Substitutions in an antibody Fv against 4,5-dioxygenase

The target is 4,5-dioxygenase from Pseudomonadota: MTTPQRPVNSHTAYHAHIYFDEQSKALARRLCDASASEFGLKVGRFHEKLVGPHPCWSCQVTLGTRDFDRYIAWLEKNRQQLTVFIHPLTDDDVRDHTEFAYWLGDEIALNLDIFKAT

The starting Fv, whose residues are marked HC (heavy chain) or LC (light chain) and numbered sequentially along each: VH: EVQLVQSGAEVKKPGASVKVSCKASGYTNTVLEWHWVRQAPGQGLEWIGYILPFADYATYRRKFQGRVTMTADTSTSTVYMELSSLRSEDTAVYYCAREGDDRDMDEVFDYWGQGTLVTVSS VL: DVQVTQSPSSLSASVGDRVTITCRSSQSYYLYYSDNDLSWYLHKPGKAPQLLIYEEDIRASGVPDRFSGSGSGTDFTLTISSLQPEDFATYYCQQLSGTTYTFGQGTKVEIK

All structures and effects of substitutions are inferred from computer predictions, not measured.

Step 1. The starting design receives arginine in place of HC Glu33, serine in place of HC Asp106 and phenylalanine in place of LC Tyr29. The old residues, respectively, form a salt bridge with target Lys42, make a backbone hydrogen bond with Arg45 and rest against Ala117. The variant ranks lower and is set aside. The serine keeps the hydrogen bond, but the arginine only grazes target His15 and Gln60. Reversing a charge that faced Lys42 is the likeliest cost.

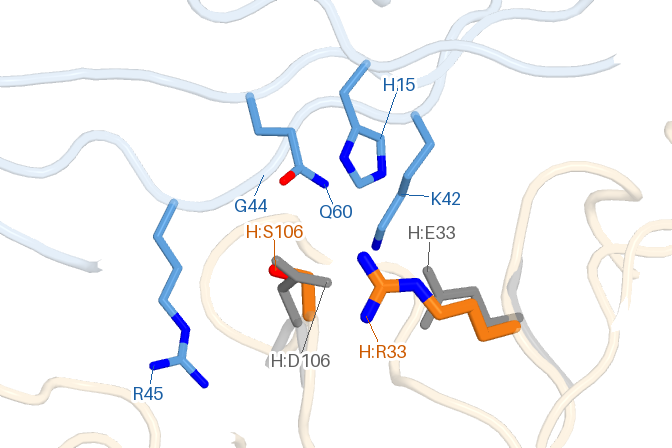
Serine in place of HC Asp106 and arginine in place of HC Glu33, with target Lys42 and Arg45 (old side chains gray, new ones orange, target residues blue). Here and below, any dashes link polar atoms that lie close in one sampled model; the text counts only contacts that most of the models share.

Step 2. Glycine goes in place of HC Ala55, which brushes target Thr12 and Ala13; arginine in place of HC Tyr57, which lies against Ala13 and Leu89; and lysine in place of LC Glu55, which pairs with Arg45. Together they are predicted to weaken binding greatly. No reliable complex emerges, so new contacts cannot be read, though a lysine facing target Arg45 would plausibly be repelled.

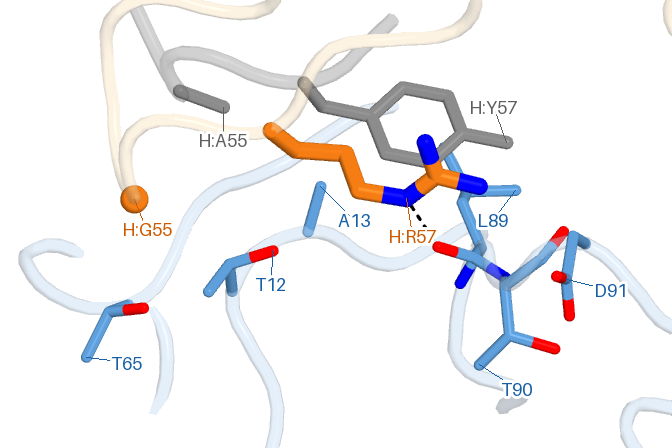
Arginine in place of HC Tyr57 and glycine in place of HC Ala55, with target Thr12, Ala13 and Leu89.

Step 3. The substitutions are tyrosine in place of LC Asp35, alanine in place of LC Glu56 and lysine in place of LC Thr99. The two acids make little or no target contact, while the threonine hydrogen-bonds to target Asp93. This is a better predicted binder and becomes the running best. The lysine forms a salt bridge with Asp93 and a hydrogen bond to the Thr90 backbone, and the Fv shifts, with LC Glu55 now also pairing with target Lys49. The new charge pairs probably help, although the other two substitutions could contribute indirectly.

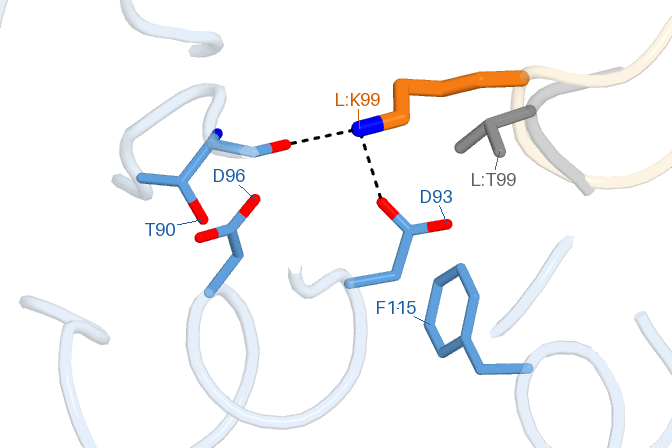
Lysine in place of LC Thr99, with target Thr90 and Asp93.

Step 4. Aspartate goes in place of HC Tyr57, arginine in place of LC Ser34 and aspartate in place of LC Glu55. The tyrosine contacts target Leu89 and Thr90, the serine touches Lys49, and the glutamate bridges Arg45 and Lys49. The result ranks far lower, and its placement on the target is uncertain. Lost aromatic packing, a positive charge beside Lys49 and an acid with shorter reach are all possible causes.

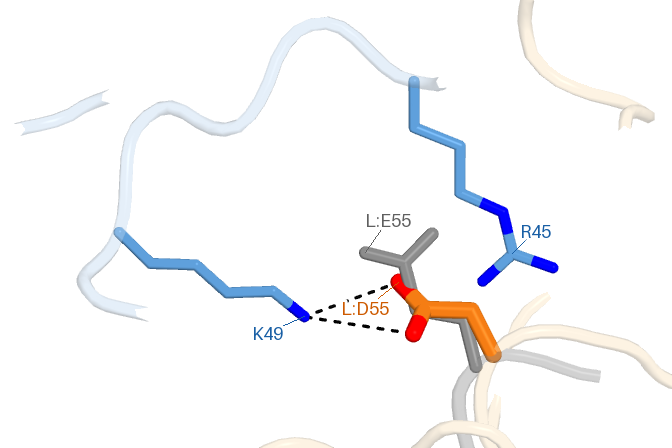
Aspartate in place of LC Glu55, with target Arg45 and Lys49.

Step 5. This step puts threonine in place of HC Arg103, lysine in place of LC Tyr33 and tyrosine in place of LC Ser97. The arginine pairs with target Asp33 and lies along Val43, the old tyrosine contacts Leu50 and Asn111, and the serine skims Ile114 and Thr118. The combination is computed to be unfavorable. Threonine keeps the Val43 contact and adds a backbone hydrogen bond with Arg45, but the salt bridge is gone and the lysine finds no steady partner. These losses apparently outweigh the gain.

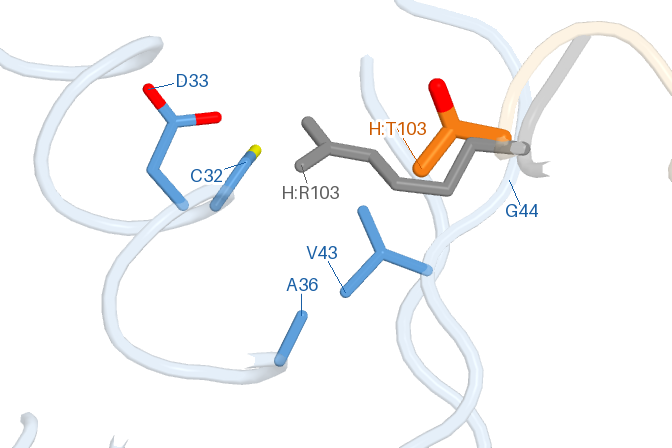
Threonine in place of HC Arg103, with target Asp33 and Val43.

Step 6. Proline is tried in place of HC Leu52, aspartate in place of HC Glu107 and leucine in place of LC Gly98. The originals touch the target only lightly, near Leu89, Arg45 and Ile114 respectively. The variant is expected to be a much weaker binder. The new leucine settles against target Ile114 and Phe115, while LC Lys99 loses its hydrogen bond to Thr90. The contacts hardly explain so large a drop; proline may strain its loop.

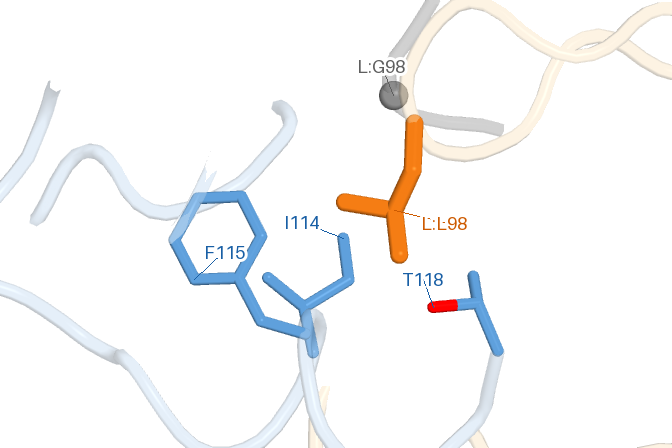
Leucine in place of LC Gly98, with target Ile114 and Phe115.

Step 7. Leucine goes in place of HC Val31, which touches target Lys42; serine in place of LC Tyr30, which rests on Ile114; and phenylalanine in place of LC Gly98, which scarcely reaches Ile114 and Phe115. The design ranks higher, and all three are carried into the running best. The phenylalanine nestles among target Pro53, Asp93, His97, Ile114 and Phe115, the leucine reaches both Leu41 and Lys42, and the serine makes no steady contact. Filling a largely nonpolar hollow with a ring is a likely benefit, though its share is not isolated.

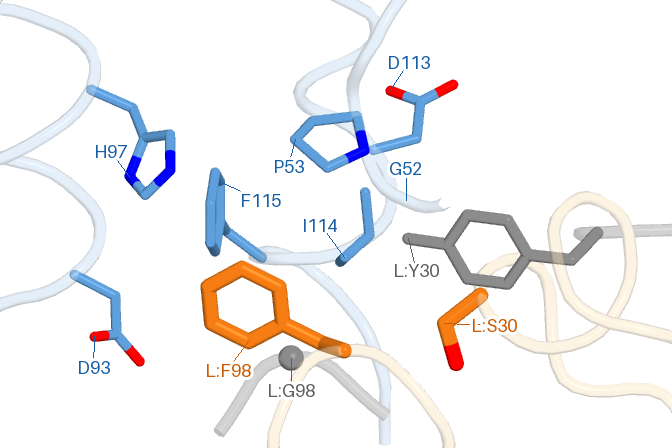
Phenylalanine in place of LC Gly98 and serine in place of LC Tyr30, with target Pro53, His97, Ile114 and Phe115.

Step 8. The running best takes valine in place of HC Asn29, isoleucine in place of HC Leu31 and lysine in place of HC Arg103. The asparagine grazes target Gly40, the leucine covers Leu41 and Lys42, and the arginine engages Asp33 and Val43. A far poorer predicted binder results. Isoleucine loses Leu41, and lysine, though still paired with Asp33, leaves Val43 and approaches the like charge of target Arg29. Shape may matter here as much as chemical class.

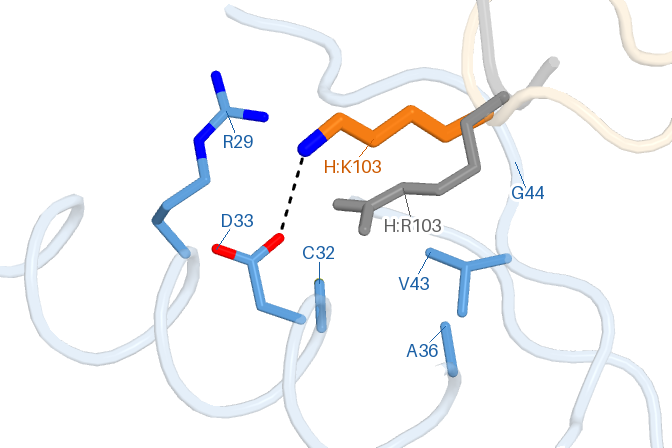
Lysine in place of HC Arg103, with target Arg29, Asp33 and Val43.

Step 9. Valine stands in place of HC Tyr57, histidine in place of LC Tyr33 and tryptophan in place of LC Asp37. The first tyrosine lies on target Leu89 and Thr90, the second on Val51, Gly52 and Asn111, and the aspartate pairs with Arg45. The set is computed to be strongly unfavorable. Valine retains only Thr90, histidine makes glancing contacts, and tryptophan leans on Arg45 without balancing its charge. Thinner packing and the lost salt bridge probably both count.

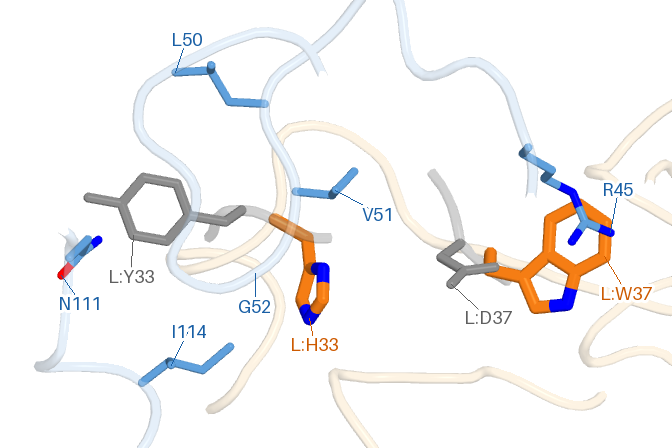
Histidine in place of LC Tyr33 and tryptophan in place of LC Asp37, with target Arg45, Val51 and Asn111.

Step 10. Serine goes in place of HC Phe54, and tyrosine in place of both HC Glu99 and LC Asp37. The phenylalanine covers target Ala13 and Thr62 through Gly64, while the acids pair with Lys42 and Arg45 respectively. Predicted binding weakens sharply. The Fv shifts, the serine makes a backbone hydrogen bond with target Arg66, and neither tyrosine gains a firm contact. Neutral rings seem poor substitutes for these acids, and serine is probably too small for the patch it inherits.

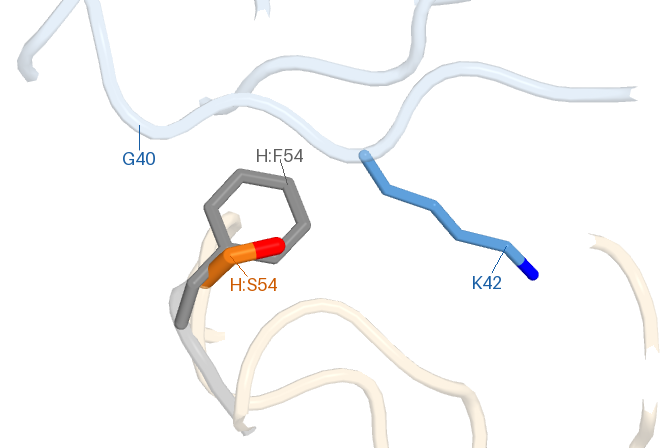
Serine in place of HC Phe54, with target Gly40 and Lys42 and the old binder overlaid on the new pose.

Step 11. The substitutions are glutamine in place of HC Ala55, methionine in place of HC Tyr57 and tyrosine in place of HC Arg103. The alanine touches target Ala13, the old tyrosine Leu89 and Thr90, and the arginine Asp33 and Val43. This variant ranks much lower. In a shifted complex, glutamine hydrogen-bonds to the target backbone at Lys42 and Thr62, methionine meets Ala13 and Leu63, and the new tyrosine merely brushes Arg45. These contacts apparently cannot replace those surrendered, including the Asp33 salt bridge.

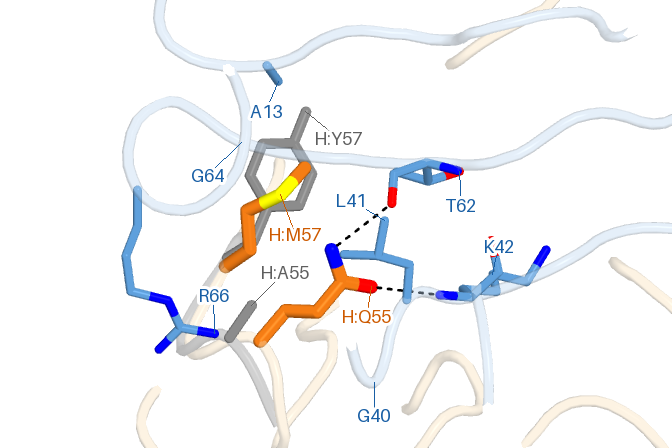
Glutamine in place of HC Ala55 and methionine in place of HC Tyr57, with target Ala13, Lys42 and Thr62 and the old binder overlaid on the new pose.

Step 12. Lysine goes in place of HC Tyr57, which rests on target Leu89 and Thr90; glutamine in place of HC Asp104, which skims Arg45; and glutamate in place of LC Lys99, the partner of Asp93. A much weaker binder is expected. The new lysine picks up a salt bridge to target Asp93, but the glutamate sets a negative charge beside that same acid. The repulsion likely undercuts the new pair.

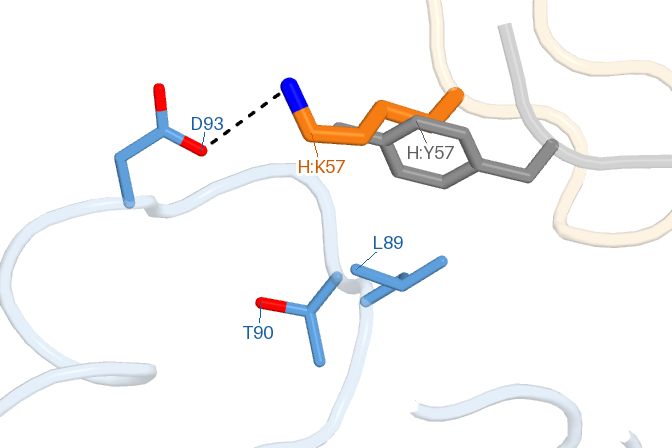
Lysine in place of HC Tyr57, with target Leu89, Thr90 and Asp93.

Step 13. Glutamine is put in place of HC Phe54, HC Asp106 and HC Glu107. The ring covers the patch around target Thr62, and the acids form salt bridges with Lys42 and Arg45 respectively. The change is computed to be highly unfavorable. HC Gln106 still touches Lys42 and hydrogen-bonds to the Val43 backbone, but the other glutamines make little or no contact. Neutral amides appear to replace neither the charges nor the aromatic surface.

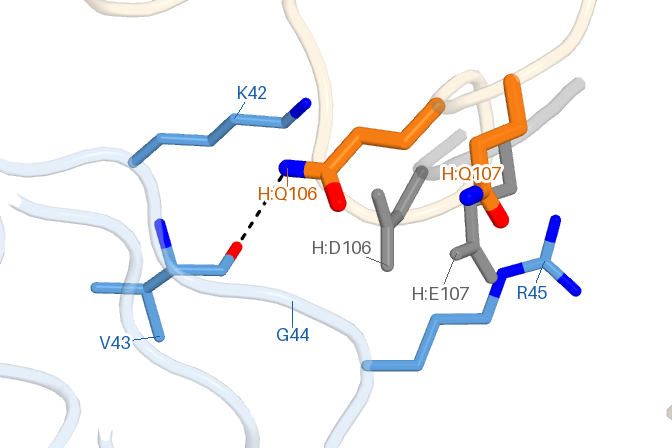
Glutamine in place of HC Asp106 and HC Glu107, with target Lys42, Val43 and Arg45.

Step 14. Histidine goes in place of HC Asn29, which grazes target Gly40; leucine in place of HC Tyr57, which lies on Leu89 and Thr90; and arginine in place of LC Ser30, which has no steady partner. The design is a far poorer predicted binder. Leucine keeps both contacts and adds target Asp91, and arginine reaches Ala117, so the local contacts do not explain the result. Losses elsewhere, including the bridge from HC Asp106 to target Lys42, may contribute.

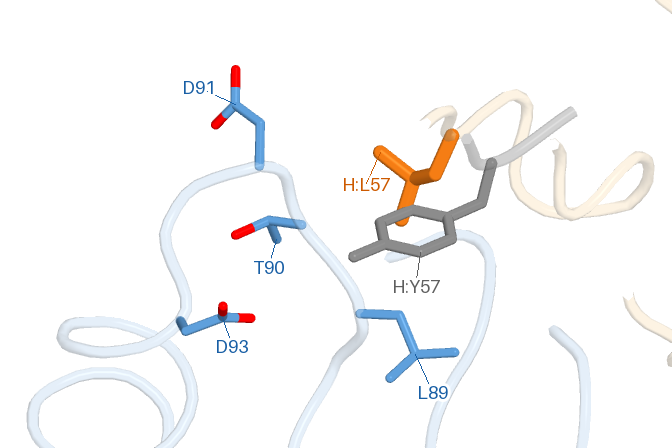
Leucine in place of HC Tyr57, with target Leu89, Thr90 and Asp91.

The best design overall comes from step 7, retains the substitutions of step 3 and ranks far higher than the start, with a confidently modelled interface: VH: EVQLVQSGAEVKKPGASVKVSCKASGYTNTLLEWHWVRQAPGQGLEWIGYILPFADYATYRRKFQGRVTMTADTSTSTVYMELSSLRSEDTAVYYCAREGDDRDMDEVFDYWGQGTLVTVSS VL: DVQVTQSPSSLSASVGDRVTITCRSSQSYSLYYSYNDLSWYLHKPGKAPQLLIYEADIRASGVPDRFSGSGSGTDFTLTISSLQPEDFATYYCQQLSFKTYTFGQGTKVEIK

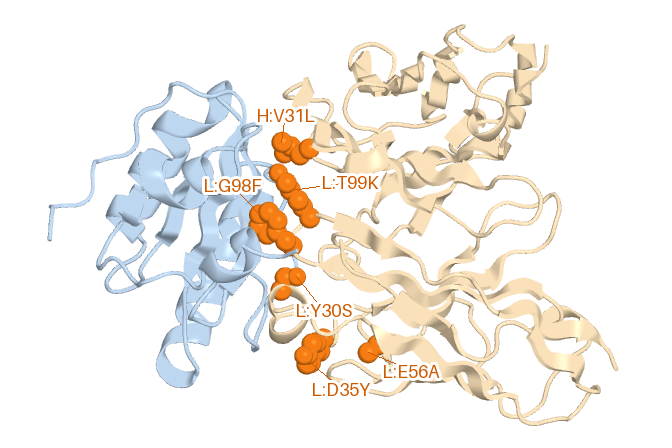
The whole final complex, with the target pale blue, the binder pale orange and side chains that differ from the start as orange spheres.

The predictions favor a binder that answers the target's basic residues with acids: HC Glu99 and HC Asp106 for Lys42, and HC Glu107, LC Asp37 and LC Glu55 for Arg45, with the last also reaching Lys49. The target's acids call for long positive side chains, HC Arg103 at Asp33 and LC Lys99 at Asp93.

Around these pairs, the predictions favor broad nonpolar contact. LC Phe98 fills the hollow by target Pro53, Ile114 and Phe115, and HC Leu31 covers Leu41 and Lys42. Further rings lie against target Ala13 and Thr62 through Gly64 (HC Phe54), Leu89 and Thr90 (HC Tyr57), and Val51, Gly52 and Asn111 (LC Tyr33).

They disfavor neutralizing, shortening or reversing the paired charges, placing like charges together, and trading those rings for smaller or more polar side chains. Because the substitutions come in groups, these overall patterns are firmer than the verdict on any single position.